# Shaping a minibinder against a CopZ zinc binding domain

The starting design is a minibinder of 74 residues with three helices. Its first two helices lie against the target, a CopZ zinc binding domain-containing protein from Alicyclobacillaceae, and its third touches one edge of the site. Every structure here is computed, and every change in binding is a prediction that has not been measured.

Target sequence: MSDCCSSTDTNGALASDASCSIEVNDVVTKEDVDPVVCPSCEQSGTSIGLITVKSMLQPNALAELDPKQEFRFCASPSCEIVYFGTKGQHFRLKNLRRAVFQKSQDEQVEVCYCFGWNRIRIKTELEEDGQSTAVSSISAHIKAGRCACEINNPQGSCCLGNVAKVVKEVRESLYG

Starting binder: SDEEYEELRDFLEDAAEDMEEDMEEYGRPSPRTLRYLKHLLQMKQQFHENDPEFREFFEENREFFKEVAKRIQQ

The two are predicted to dock like this:
Amino acid sequence: MSDCCSSTDTNGALASDASCSIEVNDVVTKEDVDPVVCPSCEQSGTSIGLITVKSMLQPNALAELDPKQEFRFCASPSCEIVYFGTKGQHFRLKNLRRAVFQKSQDEQVEVCYCFGWNRIRIKTELEEDGQSTAVSSISAHIKAGRCACEINNPQGSCCLGNVAKVVKEVRESLYG
Amino acid sequence: SDEEYEELRDFLEDAAEDMEEDMEEYGRPSPRTLRYLKHLLQMKQQFHENDPEFREFFEENREFFKEVAKRIQQ
């Protein structure tokens, strides 16, 4: 569906005005922030969907969410900001209902939230079996269509690369 | 180490094989294969921007990921 007024914001006289002629101010309502970076660590982060943000926010933070913006995920380990938006709204670790793997040193925090992999589980497999099944197991679940990363993982995307890196790090810690 | 990357490479090879088989049989990726390929693109995007160590792995397979993106757009 295309509409010459669909790209405009009627905020000047919101909802009371569907006319394109009155919406000349829509260009003026654009925020003056060109590059969107994390307001704390200044990293660009990665694009994140609203379904992920909504799924991760505690009720009091969700009630404050302005969904008419685009959010990015901040993966920086020492940064307290998890999500930051194009209109300047941001959410911190305290605003989420679960721990964020990239920002935690706790070995119990999941690297794969869908299927319950964390550093402890990987370490146990490496110590007991000399190998970890984490990557192959998650791969099989992906092939079977069982993943729901958009609603389970704070980063909103596939965990497989994160898991492979963790297995490498734990192996090096045990044997290197 | 190399073992972890070899498992990722095996996963990539399995995905490529599935896509080739679907193209030969159906002329397009199956719905199951499209979901699988979408996960691969998400993984590539995450590591391309945020993990230089994995960037090299994905650059070695750049042509595969270009083909995947093309198929998902169709």
């Amino acid at each position: 569906m295309s509409d010459c007024c669909s790209s405009t914001d009627t905020n000047g006289a919101l909802a009371s005005d569907a006319s394109c002629s009155i919406e000349v101010n829509d260009v003026v309502t654009k925020e003056d922030v060109d590059p969107v970076v994390c307001p704390s660590c200044e990293q660009s982060g990665t694009s994140i969907g609203l379904i992920t943000v909504k799924s991760m926010l505690q009720p009091n933070a969700l009630a404050e969410l302005d969904p008419k913006q685009e959010f990015r995920f901040c993966a920086s380990p020492s940064c307290e900001i998890v999500y930051f938006g194009t209109k300047g709204q941001h959410f911190r670790l305290k605003n989420l209902r679960r721990a964020v793997f990239q920002k935690s040193q706790d070995e119990q925090v999941e690297v794969c939230y869908c299927f319950g992999w964390n550093r402890i589980r990987i370490k146990t497999e490496l110590e007991e079996d000399g190998q970890s099944t984490a990557v192959s197991s998650i791969s099989a679940h992906i092939k079977a269509g069982r993943c729901a990363c958009e609603i389970n993982n704070p980063q909103g995307s596939c965990c497989l690369g994160n898991v492979a890196k963790v297995v490498k790090e734990v192996r090096e810690s045990l044997y290197g | 180490s190399d073992e972890e990357y070899e498992e990722l490479r095996d996963f990539l090879e399995d995905a490529a094989e599935d896509m080739e088989e679907d193209m030969e049989e159906y002329g397009r990726p199956s719905p199951r294969t499209l979901r699988y390929l979408k996960h691969l693109l998400q993984m590539k995007q995450q590591f391309h921007e945020n993990d230089p160590e994995f960037r090299e792995f994905f650059e070695e397979n750049r042509e595969f990921f270009k083909e995947v993106a093309k198929r998902i757009q169709q």

The binder's Leu8, Phe11 and Met43 gather around target Leu160, while its His39 rests against Ile142, Cys147 and Cys158. Around them, acidic binder residues pair with the target's Lys143, Lys165, Lys168 and Arg171.

Each design is built from, and compared with, the best so far, called the incumbent. Mutations are always in the binder.

## The charged rim

What does aspartate 51 to glutamine do, in the loop after helix 2?

Result: Predicted binding is essentially unchanged, and the incumbent stays. The salt bridge to target Lys165 gives way to simple packing against that lysine, suggesting that the charge is dispensable here.

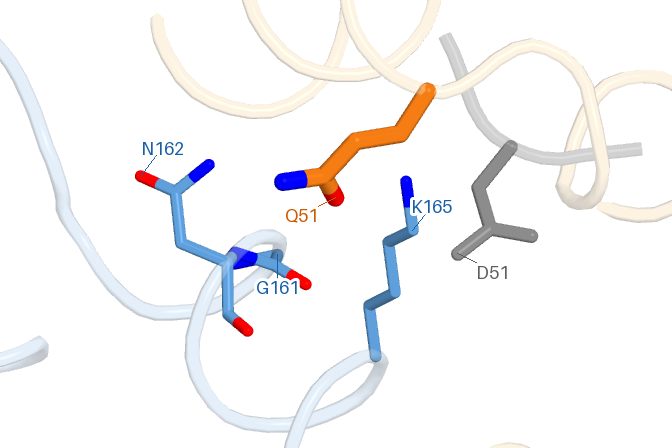
Aspartate 51 to glutamine beside Gly161, Asn162 and Lys165, with the old side chain gray, the new one orange and target residues blue. In every panel, a dashed line is a polar contact in that particular model; the description keeps to bonds found in a majority of the models.

How does glutamate 3 to aspartate fare, at the start of helix 1?

Result: The design is about as likely to bind, by the model, and is not kept. The shorter acid loses the salt bridge to target Arg171, and binder Asp14 loses its own to Lys143. Neither pairing appears essential.

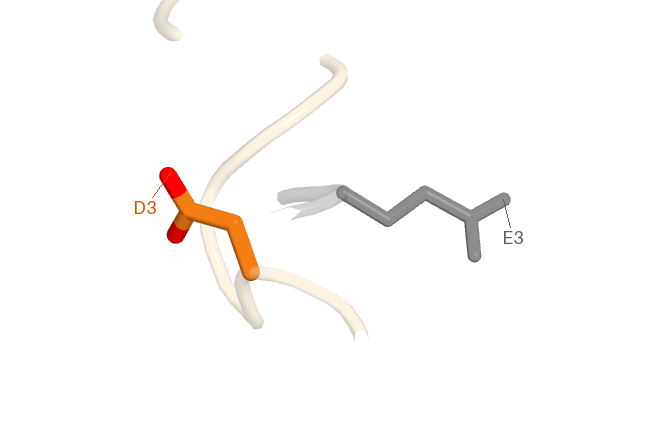
Glutamate 3 to aspartate, with the old binder overlaid on the new pose and no target residue near enough to show.

## Around target Gly161 and Lys168

What follows from phenylalanine 47 to histidine, in helix 2?

Result: The mutation is predicted to strengthen binding, giving a new incumbent. Histidine keeps the packing against target Gly161 and Asn162 and adds a hydrogen bond to the Asn162 backbone, although binder Met43 leaves Leu160. A polar ring plausibly suits this accessible backbone.

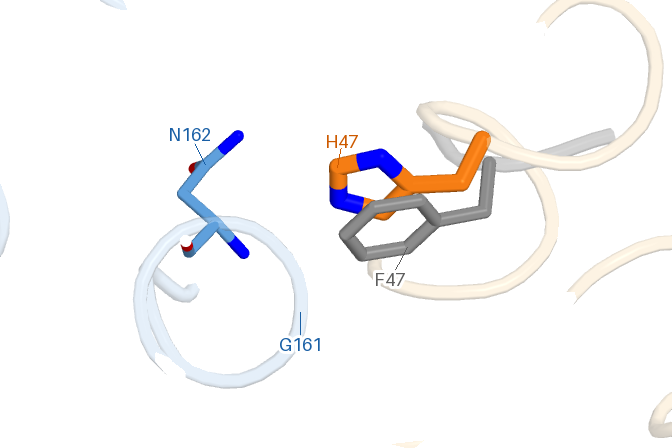
Phenylalanine 47 to histidine near target Gly161 and Asn162, with the old binder overlaid on the new pose.

What about phenylalanine 54 to lysine, in helix 3?

Result: This design is far less likely to bind, by the model, and is dropped. In the incumbent, Phe54 packs against target Gly161. The mutant cannot be placed with confidence, so any explanation is tentative, but a positive charge may sit poorly near target Lys165.

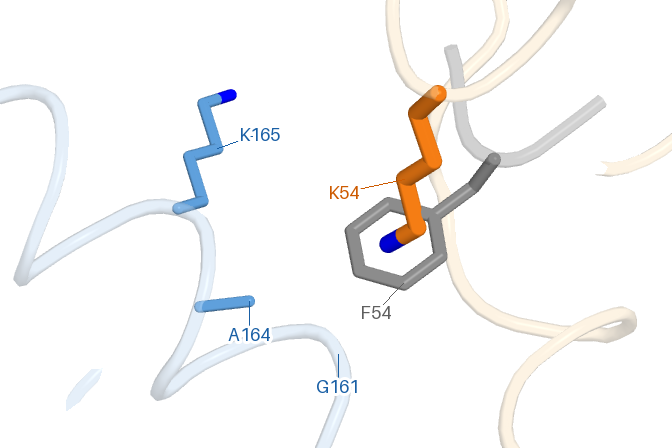
Phenylalanine 54 to lysine, shown with target Gly161, Ala164 and Lys165.

How does helix 2 respond to arginine 35 to asparagine, glutamine 46 to threonine and histidine 47 to leucine together?

Result: Predicted binding hardly moves, so the incumbent remains. Position 35 loses its contact with target Gly145. Thr46 trades hydrogen bonds to Ser157 and the Cys158 backbone for packing on Gly161 and Asn162, while Leu47 gives up Asn162 and rests on Gly161 and Ala164. New packing may offset the lost bonds.

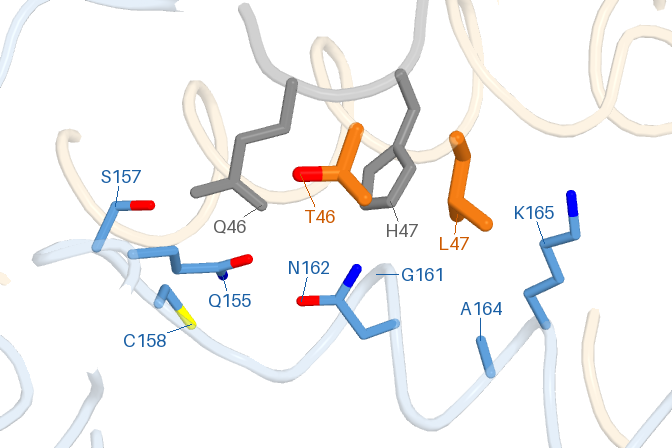
Glutamine 46 to threonine and histidine 47 to leucine, among target residues including Ser157, Cys158, Gly161 and Asn162.

What happens with glutamate 4 to tryptophan, in helix 1?

Result: It is predicted to impair binding and is set aside. Glutamate packs on target Ala164, Val167 and Lys168 and pairs with Arg171. Tryptophan keeps only Ala164 and Lys168, and binder Asp2 also loses its hold on Lys168. A flexible acid seems to fit this basic patch better than a bulky ring.

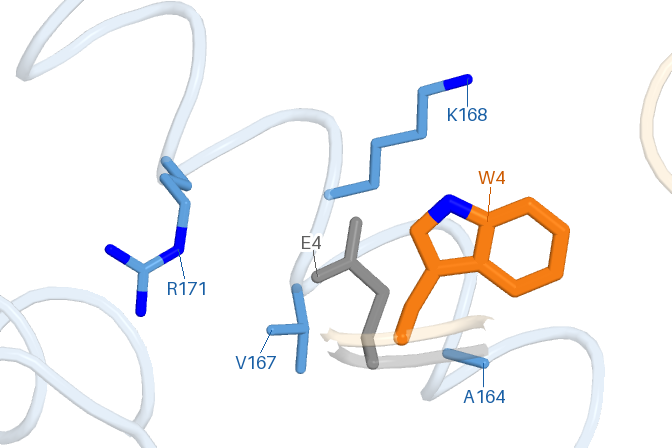
Glutamate 4 to tryptophan, facing target Ala164, Val167, Lys168 and Arg171.

## Along the target's helices

What is the effect of tyrosine 36 to glutamate, in helix 2?

Result: The design is more likely to bind, by the model, and becomes the incumbent. Tyrosine packs on target Lys143, whereas glutamate only grazes it. A negative charge near the lysine may help, but no salt bridge appears, and the contacts leave the gain unexplained.

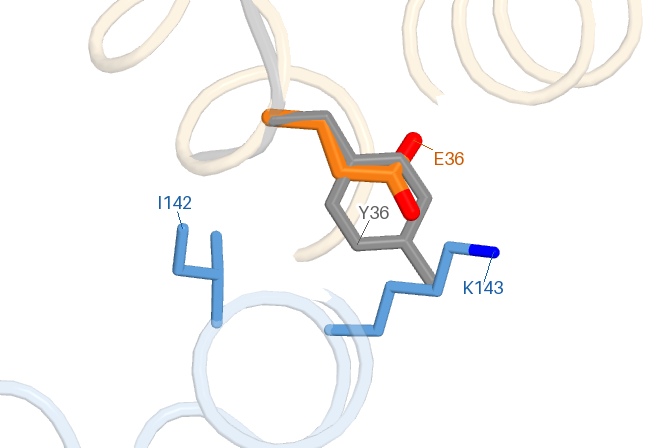
Tyrosine 36 to glutamate, next to target Ile142 and Lys143.

How do glutamate 7 to glycine, methionine 43 to leucine and aspartate 51 to tyrosine fare in combination?

Result: Together they are predicted to weaken binding, and none is kept. The binder shifts, with Gly7 only brushing target Val135, Leu43 loosening on Gly161, and Tyr51 touching Lys165 without a salt bridge. Binder Asp2 and Glu53 also leave Lys168. Glycine can destabilize a helix, but no single mutation can be blamed.

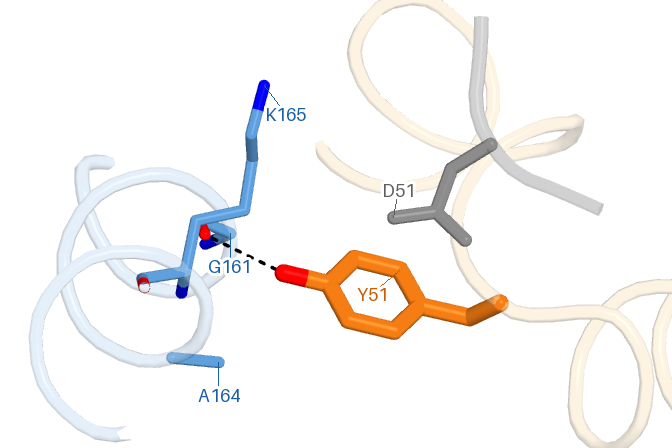
Aspartate 51 to tyrosine near target Gly161, Ala164 and Lys165, with the old binder overlaid on the new pose.

What comes of pairing leucine 8 to valine with arginine 35 to isoleucine?

Result: The pair makes little difference to predicted binding, and the incumbent holds. The shorter Val8 leaves target Leu160 and only skims Val135 and Ala164, while Ile35 exchanges Gly145 for slight contact with Ile142. Binder Tyr5 newly packs on Lys168, perhaps compensating.

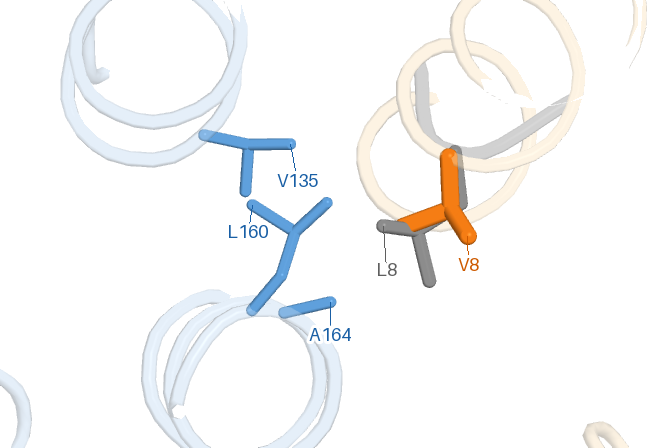
Leucine 8 to valine, opposite target Val135, Leu160 and Ala164.

And glutamate 7 to glutamine with arginine 35 to asparagine?

Result: These mutations are predicted to improve binding, and both enter the incumbent. Gln7 keeps target Val135, adds packing on Ser136, and hydrogen bonds to the backbone of Ser132 and Ser136. Asn35 swaps Gly145 packing for a bond to the Ile142 backbone. Amides can donate hydrogen bonds to backbone carbonyls, which may explain the gain. However, Asn35 makes no steady contact in the earlier design containing it, and neither mutation is tested alone.

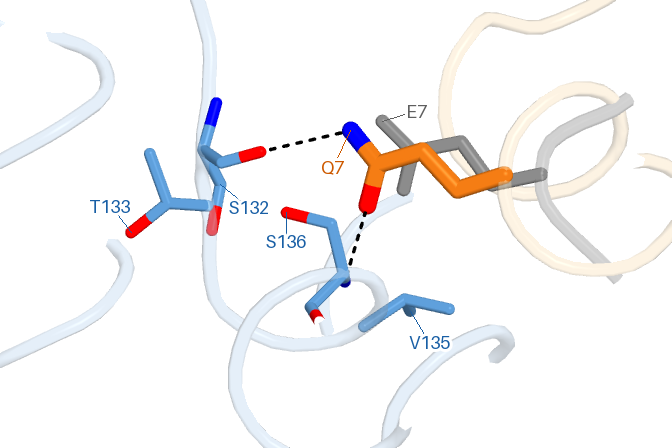
Glutamate 7 to glutamine, alongside target Ser132, Thr133, Val135 and Ser136.

## The binder's loop and first helix

What does aspartate 51 to proline do?

Result: Proline is predicted to weaken binding and is not adopted. Contact with target Lys165 disappears, binder His47 leaves Asn162, and Gln7 loses part of its grip. Since glutamine is tolerated here, loop distortion or lost packing is a likelier cause than lost charge.

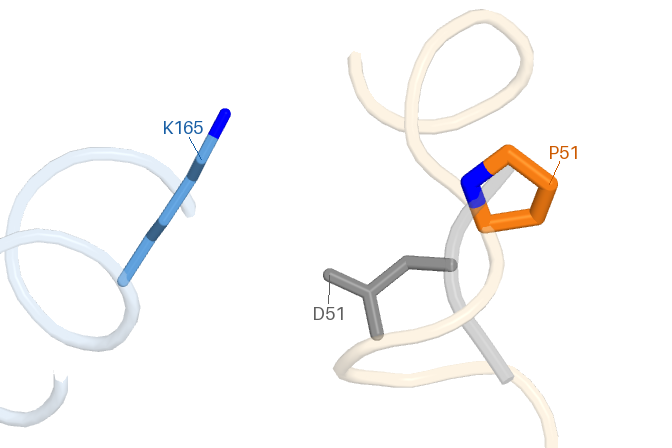
Aspartate 51 to proline, shown with target Lys165.

What if glutamate 3 to arginine, phenylalanine 11 to leucine and glutamate 36 to asparagine come together?

Result: The design is less likely to bind, by the model, so the incumbent stands. Arg3 puts a like charge beside target Arg171. Leu11 keeps Ser139 but loses Ile142, Lys143 and Leu160, and binder Gln7 loses its backbone bonds. Asn36 still packs on Lys143. Repulsion and thinner packing could both contribute.

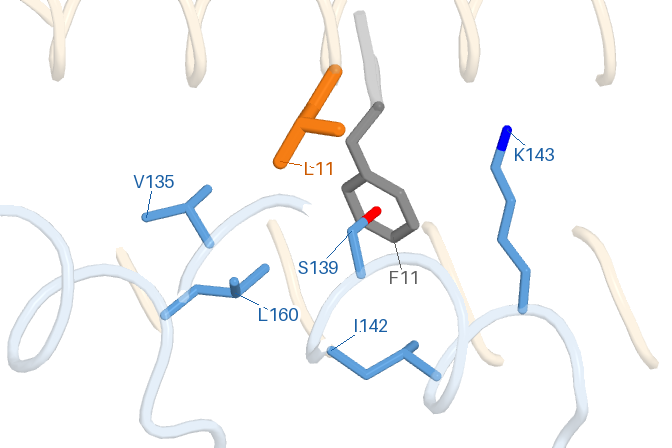
Phenylalanine 11 to leucine, among target Val135, Ser139, Ile142, Lys143 and Leu160.

How do glutamate 17 to glutamine, histidine 48 to glutamate and glutamate 49 to aspartate perform as a set?

Result: The set is predicted to strengthen binding and is carried into the incumbent. None of these positions touches the target steadily, before or after, so contacts offer no explanation. An effect on the loop's shape is possible.

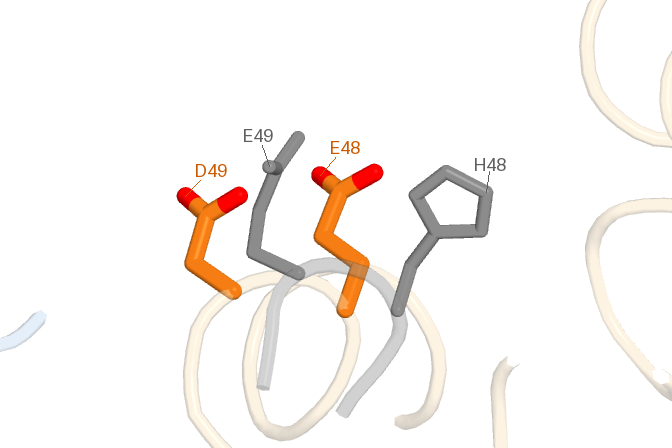
Histidine 48 to glutamate and glutamate 49 to aspartate, with no target residue near enough to show.

What follows from glutamate 3 to tryptophan, leucine 8 to phenylalanine and phenylalanine 11 to leucine?

Result: The combination is predicted to impair binding severely and is discarded. Trp3 loses target Gln131 and Arg171, Phe8 loses Val135, Leu160 and Ala164, and Leu11 retains only Lys143. Binder Gln7 again loses its backbone bonds. Helix 1 seems to lose its fit to the hydrophobic patch, though the mutations' shares cannot be separated.

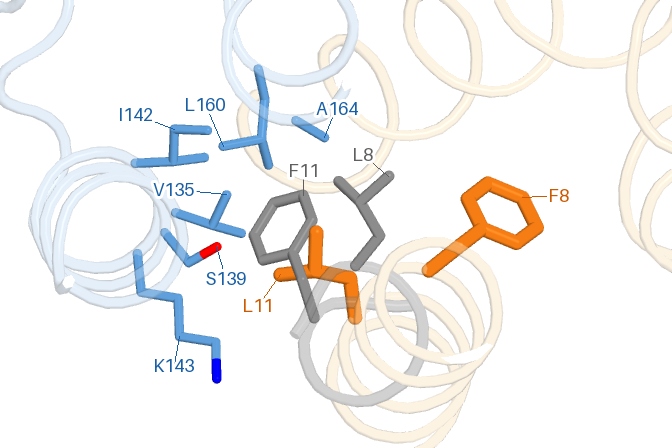
Leucine 8 to phenylalanine and phenylalanine 11 to leucine, facing target residues including Val135, Ile142, Leu160 and Ala164.

What does aspartate 14 to tryptophan do, in helix 1?

Result: By the model, the design is much less likely to bind, and the incumbent stays. Packing replaces the salt bridge to target Lys143, while binder Phe11 loses that lysine, Gln7 stops packing on Ser136 and Glu3 leaves Gln131. The same bridge vanishes harmlessly in an earlier design, so tryptophan's bulk is the likelier problem.

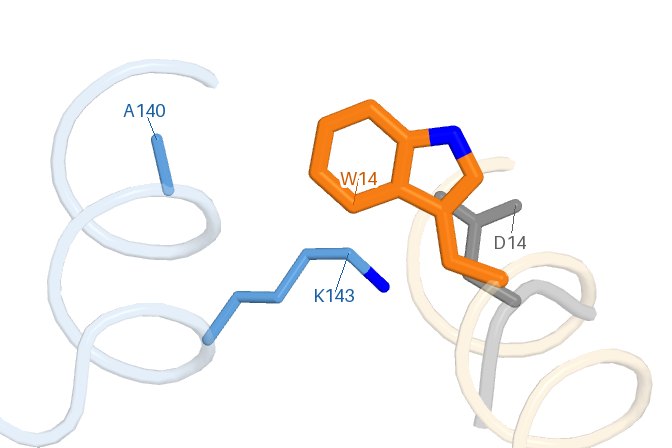
Aspartate 14 to tryptophan, beside target Ala140 and Lys143.

## What the target wants

The best design carries Gln7, Gln17, Asn35, Glu36, His47, Glu48 and Asp49. It is far more likely to bind than the start, by the model, and its interface is predicted with confidence.

Final binder: SDEEYEQLRDFLEDAAQDMEEDMEEYGRPSPRTLNELKHLLQMKQQHEDNDPEFREFFEENREFFKEVAKRIQQ

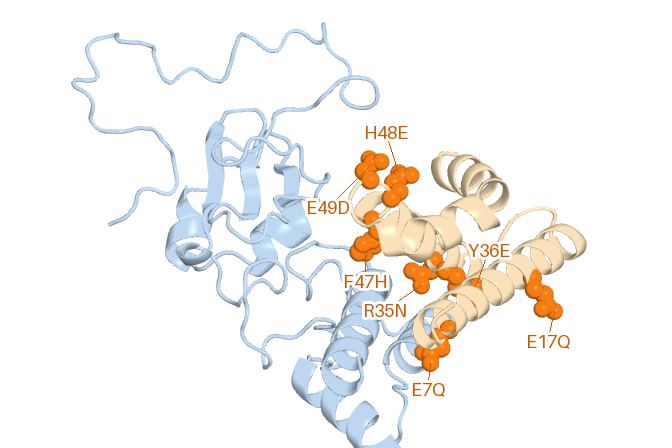
The final complex, with the target pale blue, the binder pale orange and side chains that differ from the start as orange spheres.

The predictions favor a hydrophobic center, with binder Leu8 and Phe11 covering target Val135, Ile142 and Leu160, and Met43 and Phe54 against Gly161. Beside it they favor polar side chains: Gln7 reaching the backbone of target Ser132 and Ser136, Gln46 bonding to Ser157 and Cys158, and His47 over Gly161 and Asn162. The hydrogen bonds first seen for binder His47 and Asn35 do not persist in the final model, so their importance is uncertain. Binder Lys38, His39 and Gln42 also contact the target but are never varied.

At the rim, the predictions favor acids at binder positions 4, 14 and 36, facing target Arg171 and Lys143, while the salt bridges from positions 3 and 51 look individually dispensable. They argue against tryptophan at 4 or 14, proline at 51 and lysine at 54. Glycine at 7, arginine at 3, phenylalanine at 8 and leucine at 11 are also suspect, though each appears only alongside other mutations.